The target was an N-acetyltransferase from Pedobacter, and the sequence used may represent a single domain of it. The site comprised a patch of β-strands bearing hydrophobic, aromatic and charged side chains, together with neighbouring loops. The binder was a nanobody (VHH).

Target sequence: MIEVRFENNIAPVAFNLYDGGSKIGEMIVEITDGNLKVYHTEIDENQEGKGYAKKLMDAMINHCRTESLKVIPLCTYVALQFKRHPDVYNDIWNKDIKPSF

Starting nanobody: QVQLVESGGGLAQAGGSLRLSCAASGRTSSLKASAWFRQPPGKEREFVAAGIRIDGSTYYADSVKGRFTISRDNAKNTVYLQMNSLKPEDTAVYYCAAGFPEENDPESGYFYWGQGTQVTVSS

Predicted complex (target, then binder):
Amino acid sequence: MIEVRFENNIAPVAFNLYDGGSKIGEMIVEITDGNLKVYHTEIDENQEGKGYAKKLMDAMINHCRTESLKVIPLCTYVALQFKRHPDVYNDIWNKDIKPSF
Amino acid sequence: QVQLVESGGGLAQAGGSLRLSCAASGRTSSLKASAWFRQPPGKEREFVAAGIRIDGSTYYADSVKGRFTISRDNAKNTVYLQMNSLKPEDTAVYYCAAGFPEENDPESGYFYWGQGTQVTVSS
């Protein structure tokens, strides 16, 4: 069974993709000041091409809409999805906030 | 899922040298950077050095610049910290780290960490 879990009780904070209890993908994030930064998105090499990155993204987007978070897309996958589908994501895409460290 | 294992720590005299190694395994091909941090006794963990994989850029804390060198052996998937001209102040647990730092912020964005290796420098 394919599922995404948001795991925020151990480092790194991530949306993790599972197939029957085996982790096969991850989206590593950091949440601060009402923003969710997406640092990295990865699917196991042997699981690519099955729409699994989209499952991670949909879970992250649903979480952000539910929690009123804006998304800072630091990884290539999410940035590309935002650029390709602005009508879908414009409500949560933080284009104007630079990362603060 | 990346595992990092440090080695090469130990006891050195002031003015001496040590070379730390960090062997990486797992999903390492997507990592953007490797770094070394250290935690001196009774102090917060602090940045030491970072190496960016795509362009080879390196970054150093001011306290170690000119004395320490970070390098990488791609064939062995191993990152090194060459520590020369050691001082008692370099005494710390040294941690290898890897991750996805942002452009122009080489000190943050590290999500995979080793267990650490002790370096002790006596006067």

All structures and binding effects were computed, not measured, and may be mistaken. Residues were numbered sequentially along each chain rather than by an antibody scheme. In each trial, a script swapped one or more residues of the incumbent, the best design up to that point.

## Trial 1: S30M

In the binder's CDR1, S30M replaced a serine that hydrogen-bonded to target His40 and Glu42. The variant roughly matched the starting design in silico and was not kept. Methionine rested against the same residues, and binder Tyr112 gained contact with target Ile28, so packing may have offset the lost hydrogen bonds.

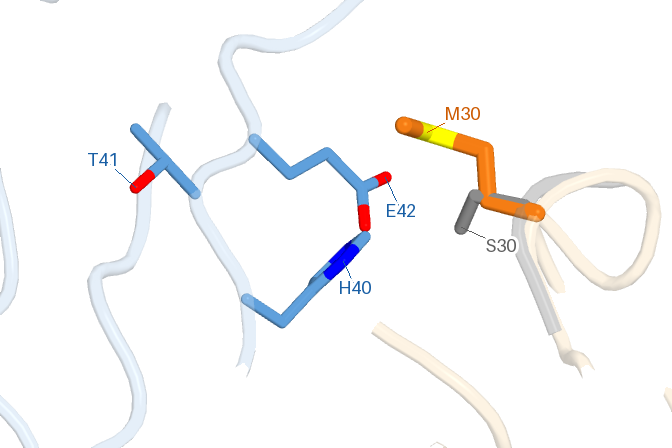
S30M is shown with target His40, Thr41 and Glu42, with the old side chain in gray, the new one in orange and target residues in blue. Throughout, dashed lines are the polar contacts of just the one model drawn; some don't hold up in repeat predictions, and the text doesn't count them.

## Trial 2: R27W, S30Y and F100L

R27W replaced an arginine salt-bridged to target Asp44, S30Y the serine bonded to His40 and Glu42, and F100L a CDR3 phenylalanine lying against Ile28 and His40. Together they greatly underperformed the incumbent in silico and were discarded. No reliable binding arrangement emerged, and the trial could not apportion the loss among the swaps.

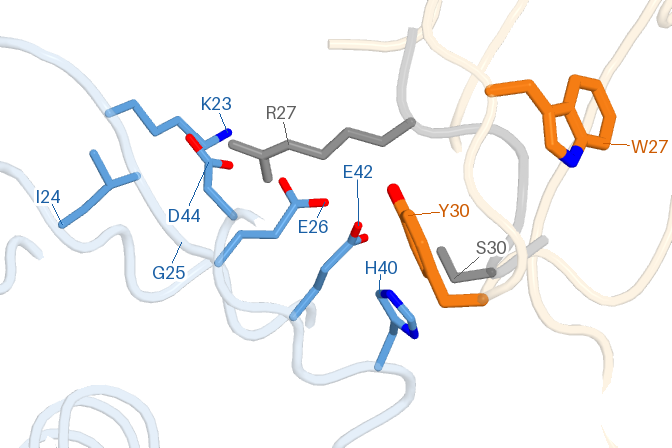
S30Y and R27W are laid onto the earlier design's pose, near target residues including Glu26, His40, Glu42 and Asp44.

## Trial 3: D105S

D105S removed a CDR3 carboxylate that had no persistent target contact. In silico, the variant was about level with the incumbent, which stayed. Serine found no partner either, consistent with the neutral result, although binder Tyr112 gained packing against target Ile28.

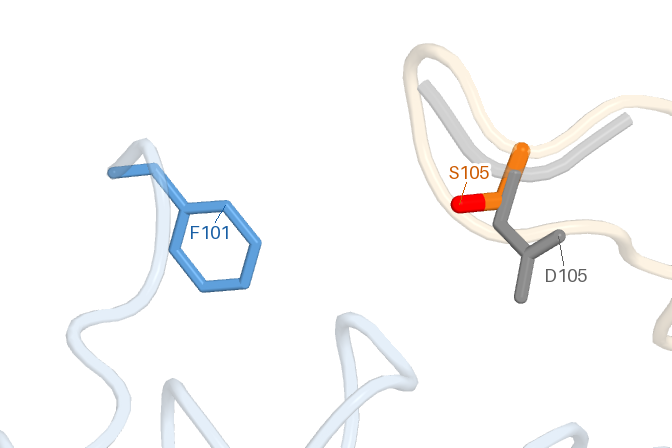
D105S is shown with target Phe101.

## Trial 4: A33G

A33G removed the methyl group of a CDR1 alanine that made no lasting contact with the target. The variant outperformed the incumbent in silico and replaced it. Glycine did not engage the target, but binder Arg27 gained a salt bridge to target Glu42, and binder Glu102 hydrogen-bonded to target Ser100, including its backbone. Binder Tyr112 lost its hydrogen bond to target Glu26. Glycine's backbone freedom may have let the loops settle differently.

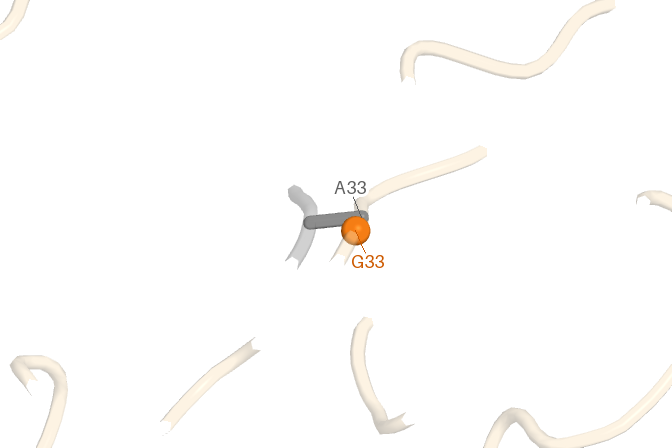
A33G is shown, with no target residue close enough to draw.

## Trial 5: F111V

In CDR3, F111V shortened a side chain that lay against target Pro12, Ile28 and Tyr39. This swap outperformed the incumbent in silico and was carried forward. Valine kept those partners, while binder Tyr112 gained contact with target Pro12 and binder Ser30 lost its hydrogen bond to target Glu42. A compact, β-branched side chain probably seated better on this hydrophobic patch.

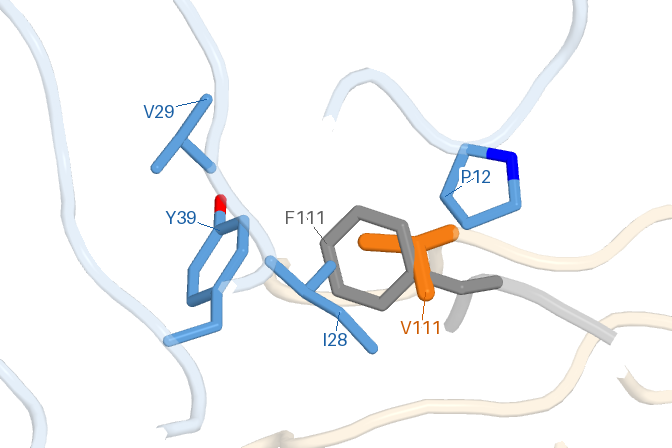
F111V is shown with target Pro12, Ile28, Val29 and Tyr39.

## Trial 6: V111L

V111L lengthened the valine that now contacted target Pro12, Ile28 and Tyr39. The variant underperformed by a wide margin in silico, and valine was retained. Leucine touched Pro12 and Tyr39 but lost Ile28, and a new salt bridge between binder Arg27 and target Glu26 did not compensate. Because the larger phenylalanine had been less costly, shape seemed to matter more than size alone.

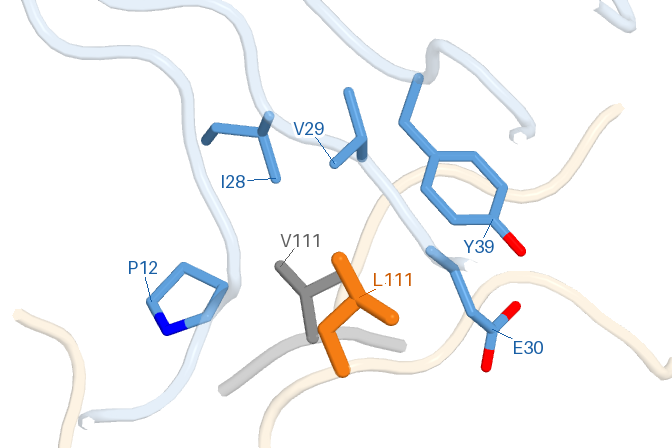
V111L is shown with target Pro12, Ile28, Val29, Glu30 and Tyr39.

## Trial 7: S30D

S30D placed a negative charge where serine now only grazed target His40 and Glu42. It underperformed the incumbent in silico and was dropped. Aspartate contacted His40 but sat close to the Glu42 carboxylate. Repulsion was the likely cost, in keeping with the earlier tolerance of uncharged methionine.

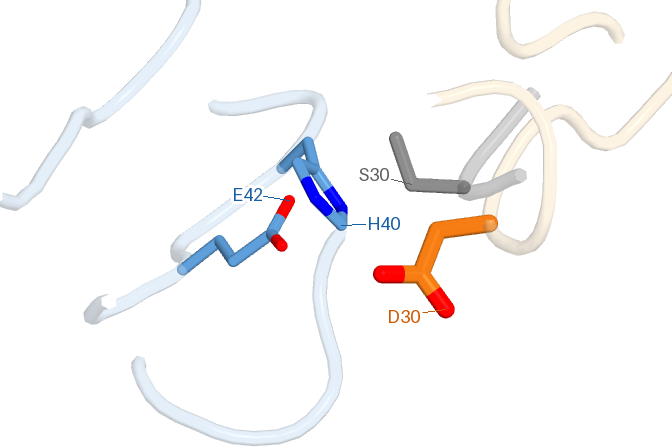
S30D is shown with target His40 and Glu42.

## Trial 8: Y112G

Y112G deleted the CDR3 aromatic ring that rested on target Pro12. In silico the variant underperformed, so tyrosine stayed. Glycine merely brushed target Ala11. Elsewhere, binder Gln1 met target Ile10, binder Arg27 approached the like-charged target Lys23, and binder Glu103 lost a hydrogen bond to target Ser100. Aromatic rings pack well against proline, and losing that pairing probably contributed.

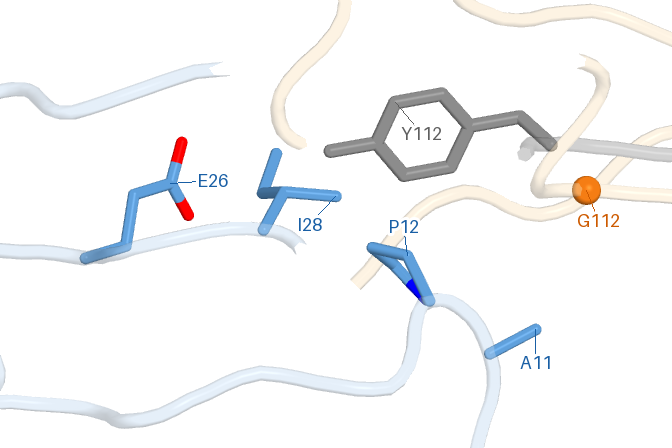
Y112G is shown with target Ala11, Pro12, Glu26 and Ile28.

## Trial 9: D55S, E102L and S108E

D55S in CDR2 and S108E in CDR3 changed residues without stable target contacts. E102L replaced a glutamate that lay against target Pro99 and Ser100 and hydrogen-bonded to the Ser100 backbone. The combination outperformed the incumbent in silico, and all three swaps were adopted.

Binder Leu102 nestled against target Leu74, Pro99 and Phe101, while binder Asn104 contacted target Ser100 and hydrogen-bonded to the Lys98 backbone. Binder Ser30 regained its bond to target Glu42, and binder Glu103 lost its bond to Ser100. Ser55 remained unengaged, and binder Glu108 lay near the like-charged target Glu30. Leucine plausibly suited its nonpolar surroundings better than glutamate had, but no swap's contribution was isolated.

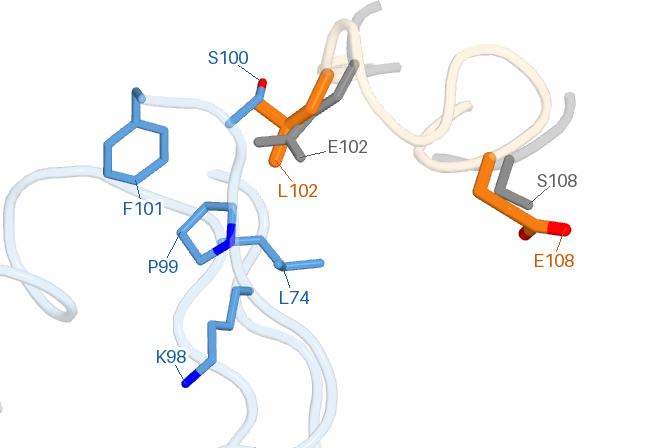
E102L and S108E are shown with target Leu74, Lys98, Pro99, Ser100 and Phe101.

## Trial 10: P106V

P106V replaced a CDR3 proline that had no persistent partner on the target. The variant underperformed severely in silico and was rejected. Valine made no lasting contact either, but the binder shifted, its Arg27 losing target Glu42 and its Leu102 losing target Pro99 and Phe101. Proline's restricted backbone may have held the loop in shape.

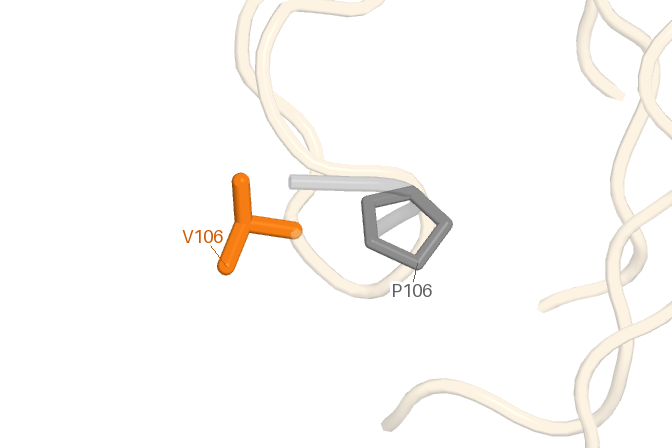
P106V is shown with the old binder laid onto the new pose and no target residue near enough to draw.

## Trial 11: G109S

G109S added a side chain to a CDR3 glycine that lightly touched target Tyr39. The incumbent far outperformed this variant in silico and remained in place. Serine packed against Tyr39, so the contacts did not explain the loss. The loop may have needed a backbone conformation that favors glycine.

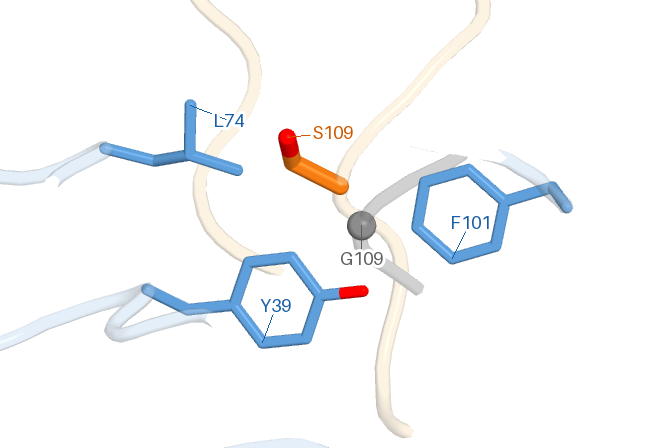
G109S is shown with target Tyr39, Leu74 and Phe101.

## Trial 12: L102W, E103S and V111M

L102W enlarged the leucine on target Leu74, Pro99 and Phe101, E103S shortened a glutamate grazing Ser100, and V111M lengthened the valine on Pro12, Ile28 and Tyr39. In silico, the set greatly underperformed and was not kept. The binder could not be placed with confidence. Added bulk may have crowded the hydrophobic patches, although the swaps were not tested separately.

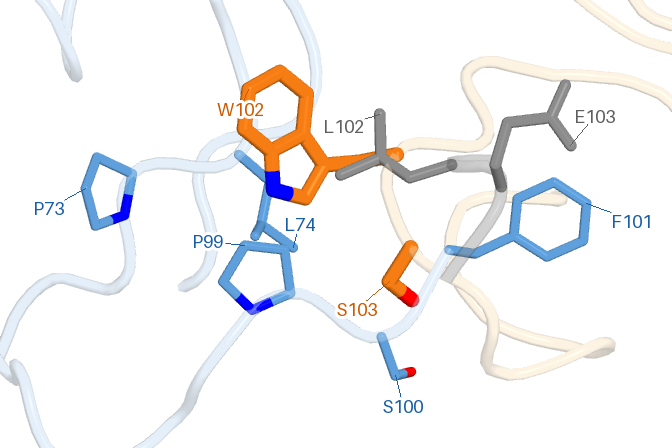
L102W and E103S are shown with target Pro73, Leu74, Pro99, Ser100 and Phe101.

## Trial 13: F100Y, N104F and V111I

F100Y added a hydroxyl to the ring on target Ile28, Tyr39 and His40. N104F replaced the asparagine that bonded to the target's Lys98 backbone and touched Ser100, and V111I extended the valine on Pro12, Ile28 and Tyr39. The variant underperformed heavily in silico and was discarded.

Binder Tyr100 and Ile111 kept their predecessors' partners. Binder Phe104 lay against target Lys98 and Pro99 without the hydrogen bond, and binder Leu102 lost target Phe101. Either the missing bond or the extra bulk could have been responsible.

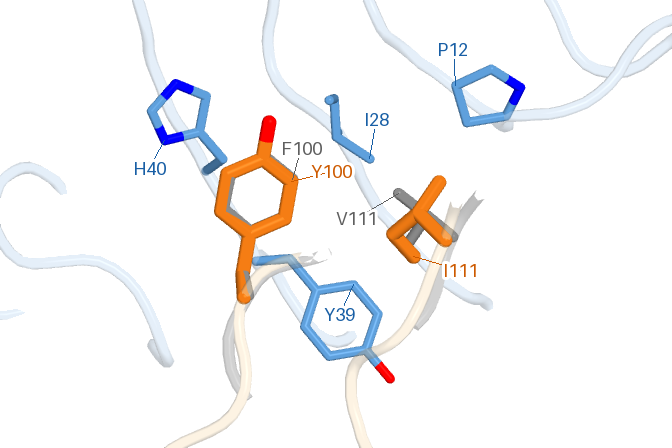
V111I and F100Y are shown with target Pro12, Ile28, Tyr39 and His40.

## Trial 14: F100T

F100T put a small polar residue in place of the ring contacting target Ile28, Tyr39 and His40. It underperformed the incumbent by a large margin in silico, and phenylalanine stayed. No dependable pose was found, suggesting that threonine could not supply the broad packing surface that anchored the loop.

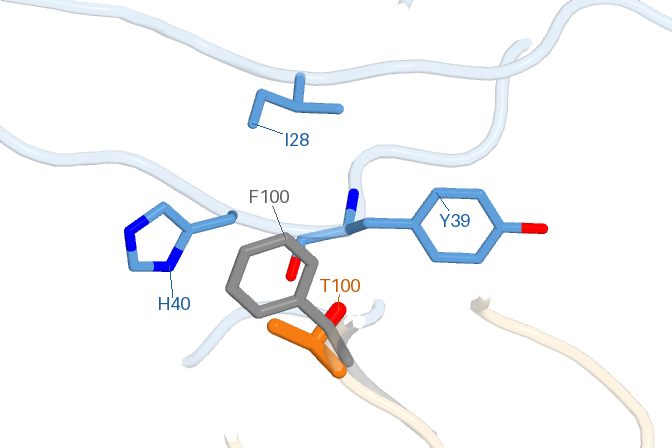
F100T is laid onto the earlier design's pose, with target Ile28, Tyr39 and His40.

## Trial 15: Y112V

Y112V exchanged the tyrosine on target Pro12 for a short hydrophobic residue. This variant underperformed in silico and was set aside. Valine held no stable contact, and the binder adopted a different pose, perhaps because the side chain was too short to reach Pro12.

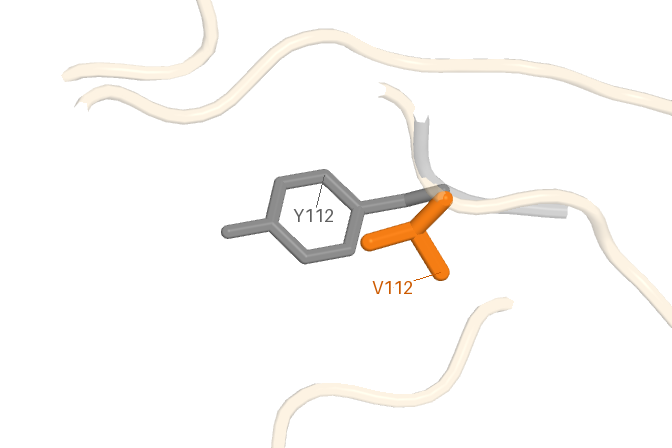
Y112V is shown with the old binder laid onto the new pose and no target residue within drawing range.

## Trial 16: F100M

F100M substituted a flexible hydrophobic chain for the ring on target Ile28, Tyr39 and His40. In silico it underperformed sharply, leaving the incumbent unchanged. The binder's position became uncertain, which implied that hydrophobicity alone was insufficient here.

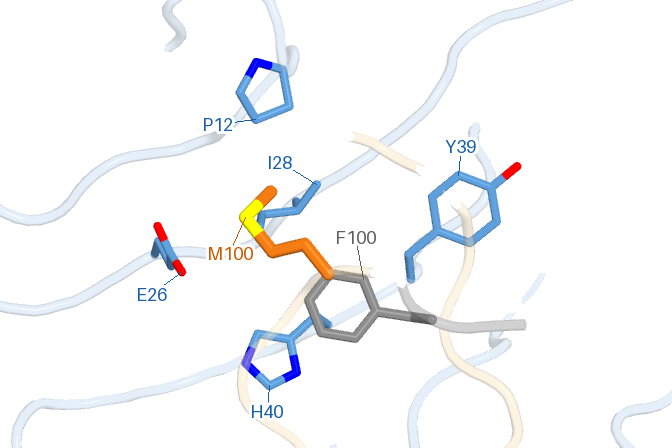
F100M is laid onto the earlier design's pose, with target Pro12, Glu26, Ile28, Tyr39 and His40.

## Trial 17: Y112L

Y112L replaced the tyrosine on target Pro12 with leucine. The swap greatly underperformed in silico and was dropped. Leucine reached target Ala11 and Pro12, but the pose moved. Binder Ser30 lost its bond to target Glu42, and binder Leu102 parted from target Pro99 and Phe101. Tyrosine may therefore have helped to orient the whole binder.

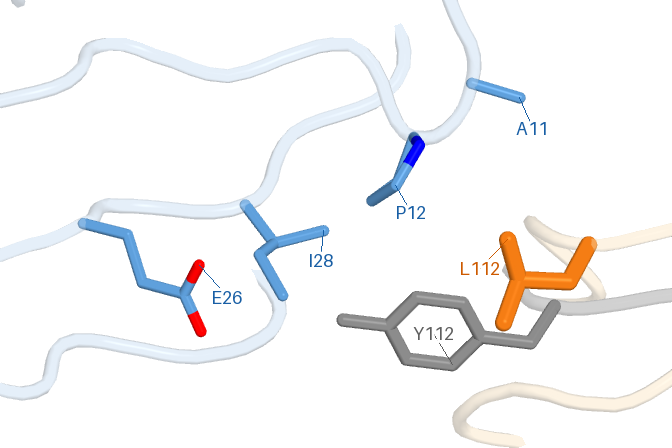
Y112L is shown with target Ala11, Pro12, Glu26 and Ile28.

## Trial 18: D105N

D105N neutralized the CDR3 aspartate that lacked a lasting target contact. The variant outperformed the incumbent in silico and succeeded it. Asparagine also stayed unengaged, but binder Glu108 formed a salt bridge with target Lys37. Removing a nearby negative charge may have helped Glu108 reposition. D105S had removed the same charge without benefit, but with a different side chain and before Glu108 was present.

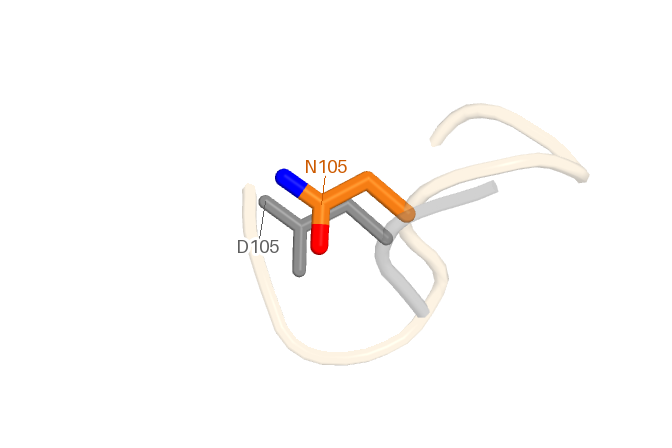
D105N is shown, with no target residue close enough to draw.

## Trial 19: F100L

F100L, this time alone, replaced the ring on target Ile28, Tyr39 and His40 with a branched aliphatic group. It underperformed drastically in silico and was not adopted. No reliable pose emerged, as with threonine and methionine, suggesting that this surface needed a flat aromatic partner.

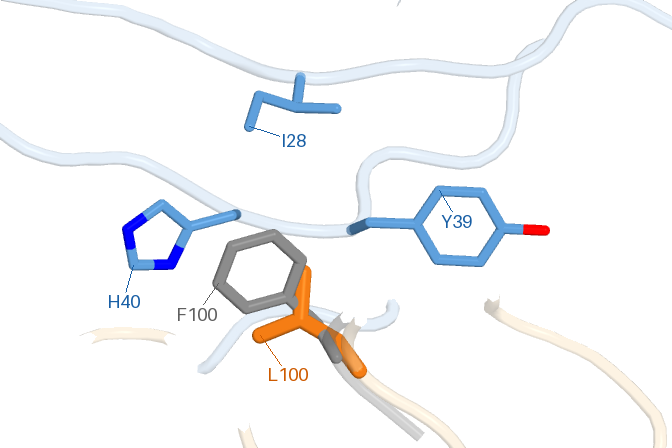
F100L is shown with target Ile28, Tyr39 and His40.

## Final design

The best design came from trial 18 and carried A33G, D55S, E102L, D105N, S108E and F111V. It far outperformed the starting nanobody in silico, and its interface was predicted with confidence.

Final nanobody: QVQLVESGGGLAQAGGSLRLSCAASGRTSSLKGSAWFRQPPGKEREFVAAGIRISGSTYYADSVKGRFTISRDNAKNTVYLQMNSLKPEDTAVYYCAAGFPLENNPEEGYVYWGQGTQVTVSS

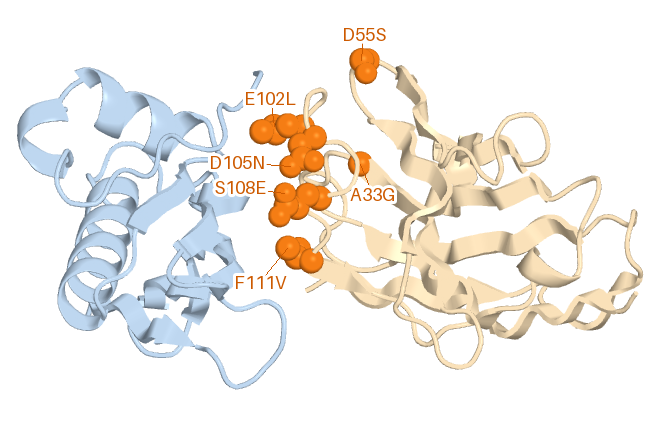
The final complex is shown with the target in pale blue, the binder in pale orange and side chains that differ from the start as orange spheres.

## What the predictions favored

The predictions favored a closely fitted hydrophobic face on CDR3. This meant phenylalanine at binder position 100 against target Ile28, Tyr39 and His40, compact valine at 111 against Pro12, Ile28 and Tyr39, and tyrosine at 112 against Pro12. Leucine at 102 covered target Leu74, Pro99 and Phe101, although it was introduced only alongside other swaps.

Polar contacts surrounded this core. Binder Arg27 paired with target Glu42 and Asp44, binder Ser30 with target Glu42, binder Asn104 with the target's Lys98 backbone, and binder Glu108 with target Lys37. Binder positions with little or no contact also mattered, probably through loop conformation, with glycine preferred at 33 and 109, asparagine at 105 and proline at 106.

The predictions disfavored non-aromatic residues at binder positions 100 and 112, leucine or phenylalanine in place of Val111, a negative charge at 30 beside target Glu42, and the replacements tried for Pro106 and Gly109.